Side-chain swaps in a minibinder against a transposase domain

The target was a bacterial transposase IS110-like N-terminal domain-containing protein.

Target sequence: MNYKQNEKINQVKESTLVVGIDIGSTTQHARAFDWRGIELGKVFPFSNSREGFESFKAWMQHLQDKYKKLDAIVGIEPTGHYWFDLGAYLEDEGILLVMVNPYAVKQTGQ

Starting minibinder sequence: MSLSQIKDFADFFVKRFLGTPVGQILGMNAVNSYSLEDRKEFLKLLKKARKEFEKKYGKKAKEGLKMFDNFIKKVEKAIQ

Computed backbone of the complex, before any changes:
């Protein structure tokens, strides 16, 4: 009945592909891991462009098919603003993005 | 897992996931799949990364340090 039922689709399970991206100014480098932390495939470079983002999605879908992964979570260490276009693309595609920011959690009303 | 696989995952995980609720789930799922020996090695790497995190971001990154310390405690419990 409540929206809380949808929160479970974001849980990390054995069927979850875990993707991390190293953000660069021109080229991003993606690596994929299974739920145990074992790397799947090889590092995948892609450009900060619509064509690059589409190739990244295809690469990710290929790994999901090969390793029977039903969903994916993308994590980044956000530096600067170069991730903004990728972030918008992932949101439009419904791909979960998480980001670590060591300061954002502490900067509230002190 | 081999030592290099554990090191690779620890570095990957800490930088991109540890400070998130999803990362807490991912990390414990991984740790729960490890042998006792691999859990101990992973814990050692986490403690090293915790020191490097504090050195890089300083004491003011209190919530990041807290999430780090909470996760380390969970791994320590999984070794007991």
């Amino acid at each position: 009945m409540n929206y809380k039922q949808n929160e479970k689709i974001n849980q990390v399970k054995e069927s979850t592909l875990v993707v991390g991206i190293d953000i660069g100014s021109t080229t991003q480098h993606a690596r994929a891991f299974d739920w145990r932390g074992i790397e799947l495939g090889k590092v995948f470079p892609f450009s900060n462009s619509r064509e690059g983002f589409e190739s990244f999605k295809a690469w990710m879908q290929h790994l999901q098919d090969k390793y029977k992964k039903l969903d994916a979570i993308v994590g980044i260490e956000p530096t600067g603003h170069y991730w903004f276009d990728l972030g918008a693309y992932l949101e439009d595609e419904g791909i979960l993005l998480v980001m670590v920011n060591p300061y954002a959690v502490k900067q509230t009303g002190q | 897992m081999s030592l290099s696989q554990i090191k690779d995952f620890a570095d990957f995980f800490v930088k991109r996931f540890l400070g998130t609720p999803v990362g807490q789930i991912l990390g414990m799922n991984a740790v729960n799949s490890y042998s006792l020996e691999d859990r101990k090695e992973f814990l050692k790497l986490l403690k090293k990364a915790r020191k490097e995190f504090e050195k890089k971001y300083g004491k003011k990154a209190k919530e990041g340090l807290k999430m780090f310390d909470n996760f380390i405690k969970k791994v320590e419990k999984a070794i007991q």

All structures and binding effects described here were computed predictions, not experimental measurements.

The first step swapped L to H at position 26, in the binder's second helix, and the binder was then predicted to bind the target less readily. L26 had rested against the target's V12 and V18. With histidine, the binder could not be placed reliably, possibly because a polar ring was a poor partner for those valines. The starting design was kept.

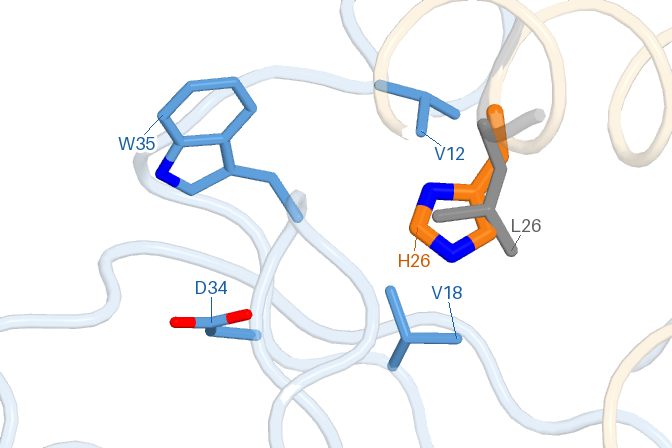
L to H at binder position 26, with the old side chain in gray, the new one in orange and target residues V12, V18, D34 and W35 in blue. Throughout, dashed lines are the polar contacts of just the one model drawn; the text follows the consensus of the predictions, so the two can differ.

Predicted binding after swapping F to L at position 17, in the first helix, was far worse than that of the starting design. F17 had lain across the target's strands at V18, V74, G75 and V98, and the leucine variant had no dependable bound arrangement. Since leucine is also hydrophobic, the size and flat shape of the ring probably mattered. F17 stayed.

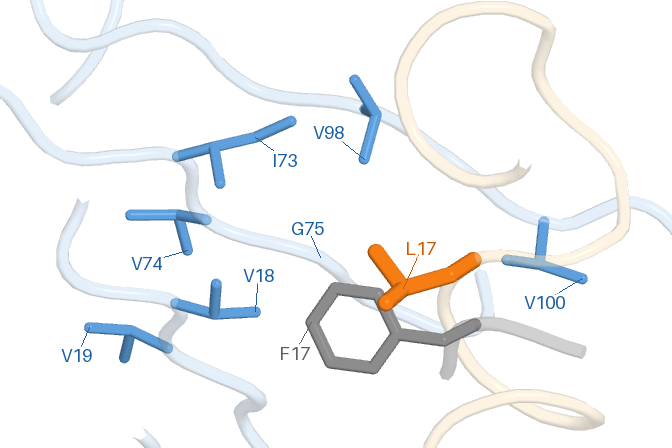
F to L at binder position 17, with target residues including V18, V74, G75 and V98.

Against the starting design, F to H at position 9, also in the first helix, gave far weaker modelled binding. F9 had covered the target's F33 and G37, whereas the variant's placement was uncertain. Histidine kept a ring but made it smaller and more polar, which may have suited the target's phenylalanine poorly. The swap was dropped.

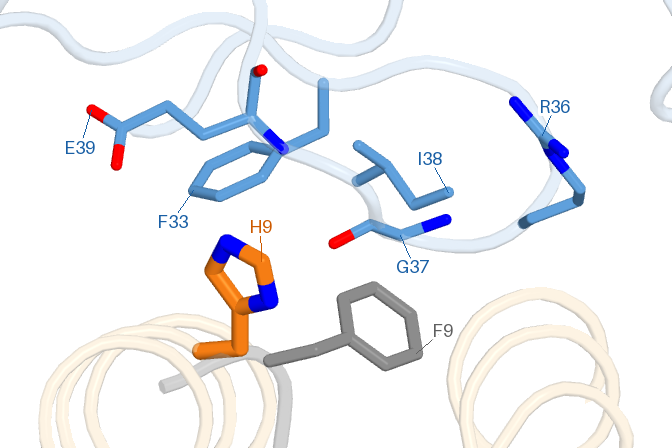
F to H at binder position 9, near target residues F33, G37 and I38.

The next step swapped F to M at position 53, in the third helix, leaving a binder expected to bind less readily. F53 had sat against the target's P102, but methionine made no lasting contact. The binder's R16 also left target G75 and I76, and its K56 lost a salt bridge to target E77. Aromatic rings often stack well on proline, and a flexible chain apparently did not substitute. F53 was retained.

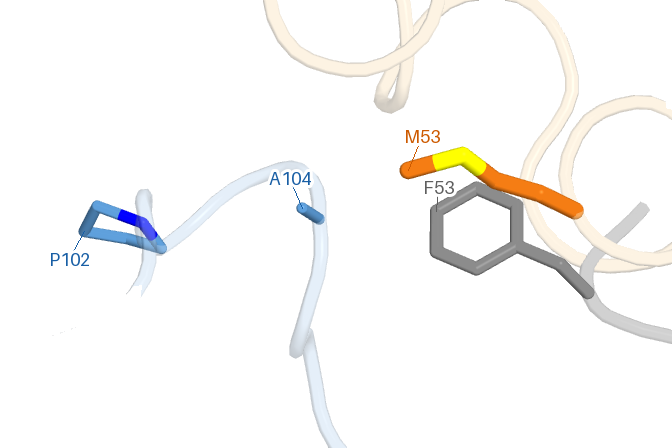
F to M at binder position 53, with target residues P102 and A104.

Computed binding after F to Y at position 53 was worse than that of the starting design. Where phenylalanine had met the target's P102, tyrosine yielded no trustworthy complex to inspect. Its added hydroxyl may have been hard to accommodate, either at the interface or within the binder's own fold. This swap was set aside.

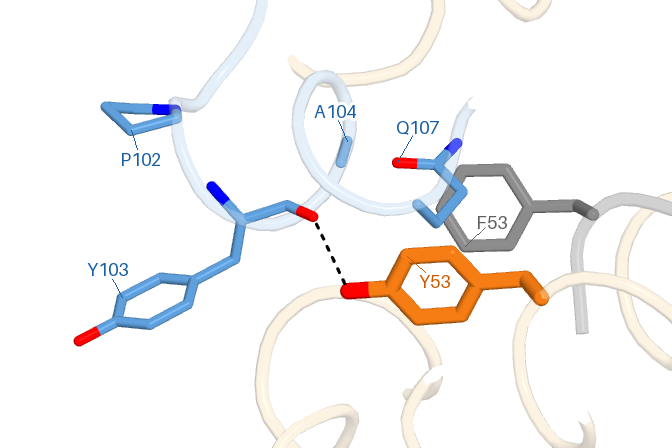
F to Y at binder position 53, with target residues P102, Y103, A104 and Q107.

Compared with the starting design, E to K at position 63, in the fourth helix, gave stronger predicted binding. E63 had lain against the target's K106, while lysine only grazed target P102 and Y103. Elsewhere, binder F17 gained contact with target I73, and binder I25 lost target V12. These shifts did not clearly explain the gain, especially as glutamate would normally suit a neighbouring lysine. The variant became the best design so far.

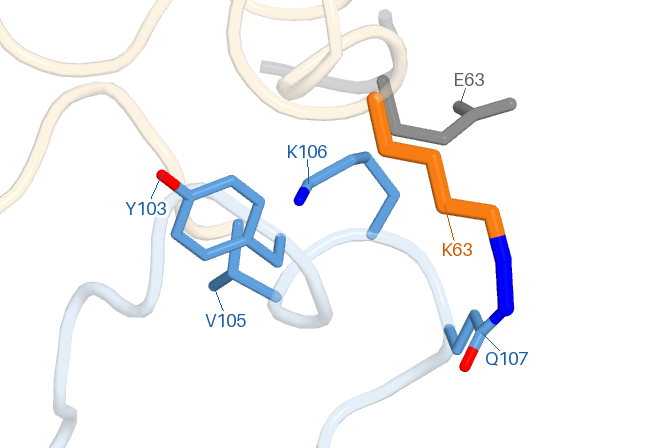
E to K at binder position 63, with target residues Y103, V105, K106 and Q107.

With G swapped to L at position 19, in the loop after the first helix, the binder was predicted to bind more readily. Glycine had only brushed the target's V100 and V105, whereas leucine settled against V100. The added hydrophobic contact seemed to outweigh losing the salt bridge from binder K56 to target E77 and a backbone hydrogen bond from binder G64 to target P102. L19 was carried forward with K63.

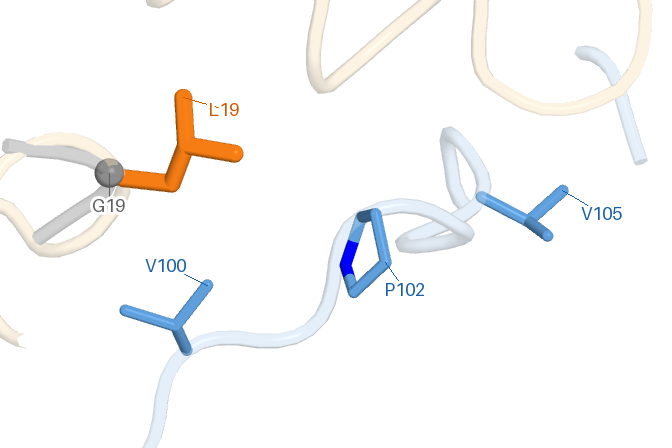
G to L at binder position 19, with target residues V100, P102 and V105.

Modelled binding after P to E at position 21, in the second helix, was on par with that of the best design so far. Neither residue kept up any contact with the target, which probably explained why the new charge mattered so little. P21 remained.

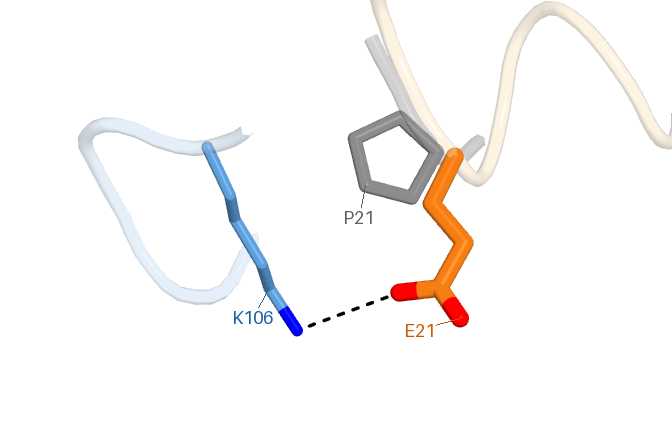
P to E at binder position 21, with target residue K106.

Relative to the best design so far, A to F at position 30, in the second helix, gave far weaker computed binding. Alanine had fitted against the target's R36, and phenylalanine reached W35 as well. However, binder Y34 lost its hydrogen bond to the R36 backbone, binder K60 left target Y103, and binder V22 replaced T20 against target V98. The large ring may have disturbed a close fit beside this target loop, and it was not kept.

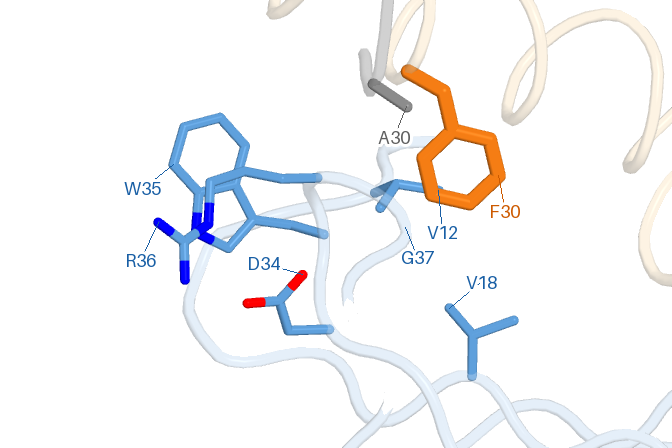
A to F at binder position 30, with target residues including W35, R36 and G37.

A swap of K to E at position 63 restored the starting residue, and the binder was expected to bind about as before. In the best design so far, K63 had leaned on the target's A104, while glutamate only skimmed target V105. The earlier advantage of lysine did not reappear with L19 present, suggesting that it depended on context more than on a need for positive charge. K63 stayed.

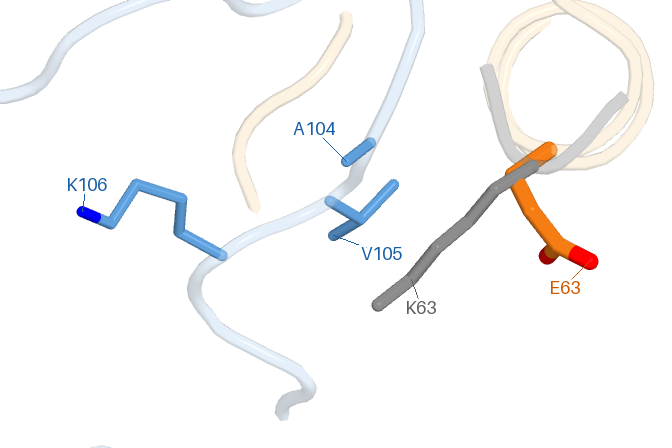
K to E at binder position 63, with target residues A104, V105 and K106.

Predicted binding after A to K at position 30 was far worse than that of the best design so far. Lysine traded alanine's contact with target R36 for contact with target G37, including a backbone hydrogen bond. New contacts formed elsewhere, among them a salt bridge from binder R16 to target D22, but binder F9 lost target F33 and G37, and binder F12 lost target V18. Both larger residues tried here had disrupted other contacts, pointing to limited room. A30 was retained.

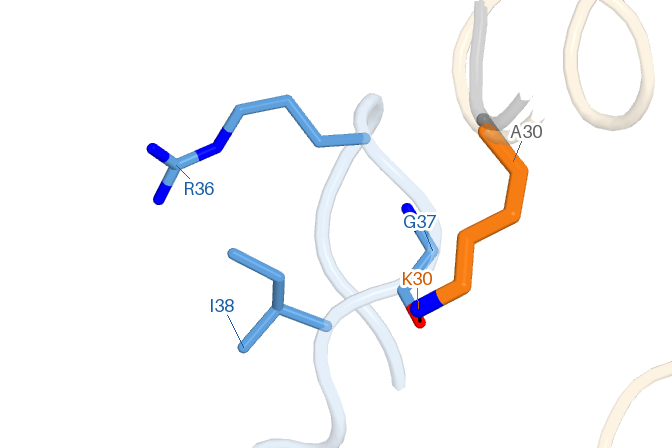
A to K at binder position 30, with the old binder laid onto the new pose beside target residues R36, G37 and I38.

Set against the best design so far, Y to F at position 57, in the third helix, gave roughly equivalent modelled binding. Either ring lay against the target's P102 and Y103, so the hydroxyl appeared dispensable. A salt bridge formed between binder R16 and target D22 without evident net benefit. Y57 was left in place.

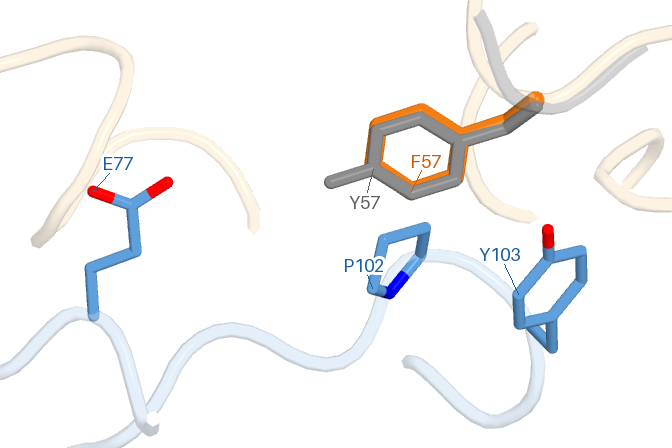
Y to F at binder position 57, with target residues E77, P102 and Y103.

The following step swapped F to Q at position 9, and the binder was predicted to bind far less readily. Glutamine removed the ring that had met the target's F33 and G37, and no reliable placement emerged. Together with the histidine result, this suggested that the patch needed a large nonpolar partner. F9 was kept.

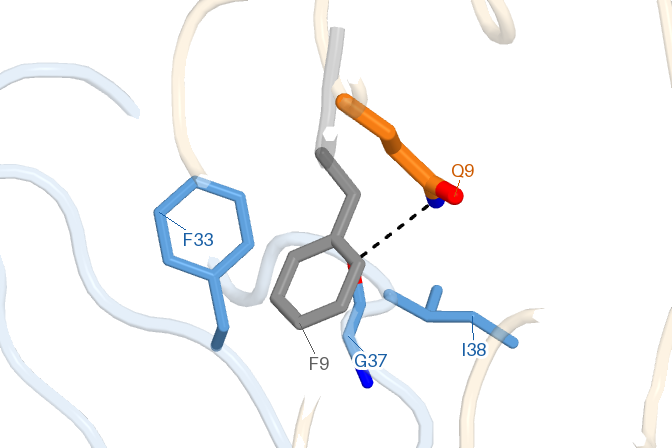
F to Q at binder position 9, with target residues F33, G37 and I38.

Computed binding after F to N at position 12, in the first helix, was far worse than that of the best design so far. F12 had spanned the target's V18, V19, G20 and F33, but asparagine reached only F33. Binder R16 gained a hydrogen bond to the backbone of target I21 and a salt bridge to target D22, yet these apparently could not replace the lost hydrophobic cover. The swap was discarded.

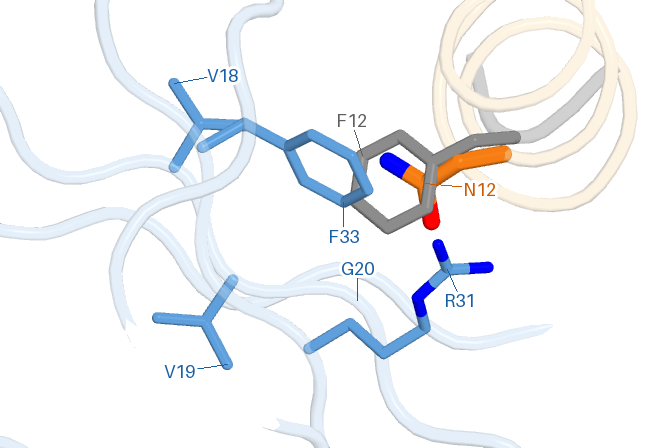
F to N at binder position 12, with target residues V18, V19, G20, R31 and F33.

Versus the best design so far, M to H at position 1, the binder's N-terminus, gave far weaker predicted binding. Methionine had lightly touched the target's R36, G37 and I38, and histidine grazed only I38. Contacts shifted farther away: binder L26 gained target W35, for example, while binder F17, A30 and S33 lost target I73, R36 and W35, respectively. The faint local contacts did not explain so large a drop. M1 stayed.

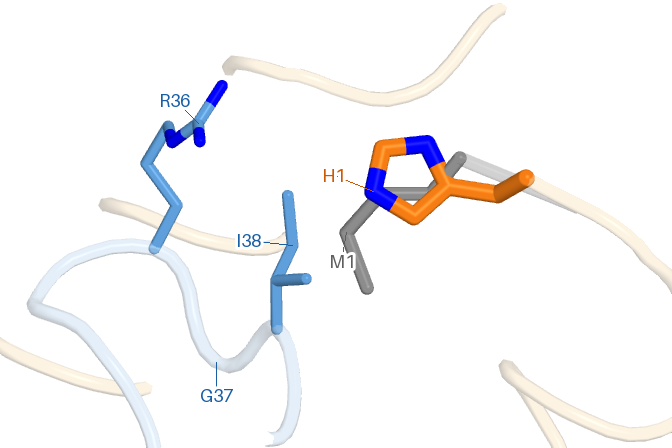
M to H at binder position 1, with target residues R36, G37 and I38.

After a swap of M to W at position 1, the binder was expected to bind far less readily. Tryptophan made fuller contact with the target's G37 and I38 than methionine had, and the second helix also gained contacts. However, binder F12 lost target V18 and V19, and binder F17 lost V19 too. The bulky terminus may have drawn the first helix away from the target's strands. The swap was not adopted.

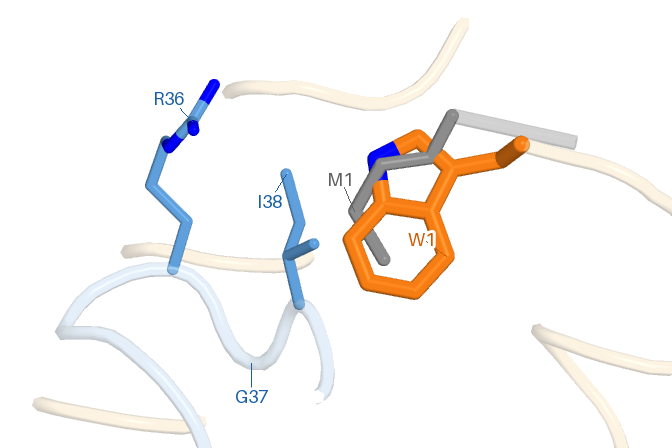
M to W at binder position 1, with target residues R36, G37 and I38.

Modelled binding after R to F at position 16, in the first helix, was better than that of the best design so far. Arginine had lain along the target's G20, G75 and I76. Phenylalanine kept those partners and added I21 and D22, while binder K15 formed a salt bridge with target D22. Glycines leave the backbone of a strand exposed, and a flat, uncharged ring plausibly covered that surface better. F16 was carried forward.

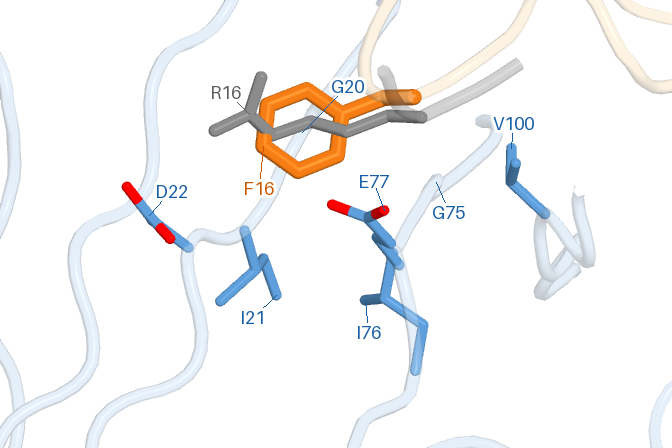
R to F at binder position 16, with target residues including G20, I21, D22, G75 and I76.

The best design overall combined E to K at position 63, G to L at position 19 and R to F at position 16. It was predicted to bind far better than the starting design, and its interface was modelled with confidence.

Final minibinder sequence: MSLSQIKDFADFFVKFFLLTPVGQILGMNAVNSYSLEDRKEFLKLLKKARKEFEKKYGKKAKKGLKMFDNFIKKVEKAIQ

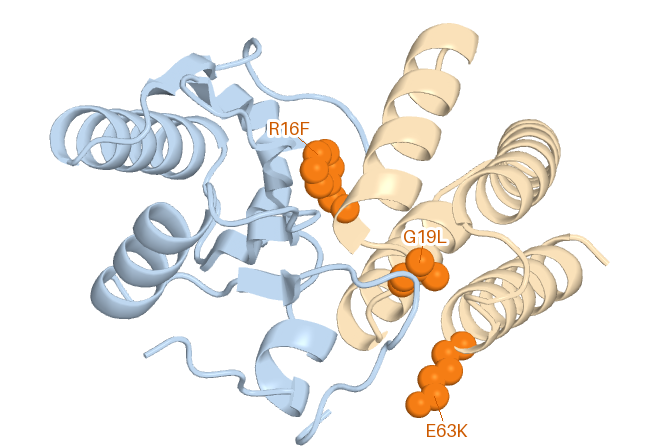
The whole final complex, with the target in pale blue, the binder in pale orange and the side chains that differ from the start as orange spheres.

Above all, the predictions favored a row of phenylalanines on the binder's first helix, laid over the target's strands. F9 covered target F33 and G37, F12 covered V18 through G20 and F33, F16 covered the area around G20 and G75, and F17 covered V18, V19, I73 through G75 and V98. Beside this core, they favored a hydrophobic residue at binder position 19 to meet target V100. Binder D8 and K15 paired with target R31 and D22, though neither was varied.

Around the target's P102 and Y103, the predictions favored phenylalanine at binder position 53 and accepted either tyrosine or phenylalanine at 57. Elsewhere on the binder, they preferred nonpolar leucine at 26, small alanine at 30 and methionine at 1, while position 21 tolerated glutamate and position 63 showed no consistent charge preference. They disfavored polar replacements at 9, 12 and 26, a smaller aliphatic residue at 17, and bulky or ring-bearing replacements at 1 and 30, where new contacts came at the expense of established ones.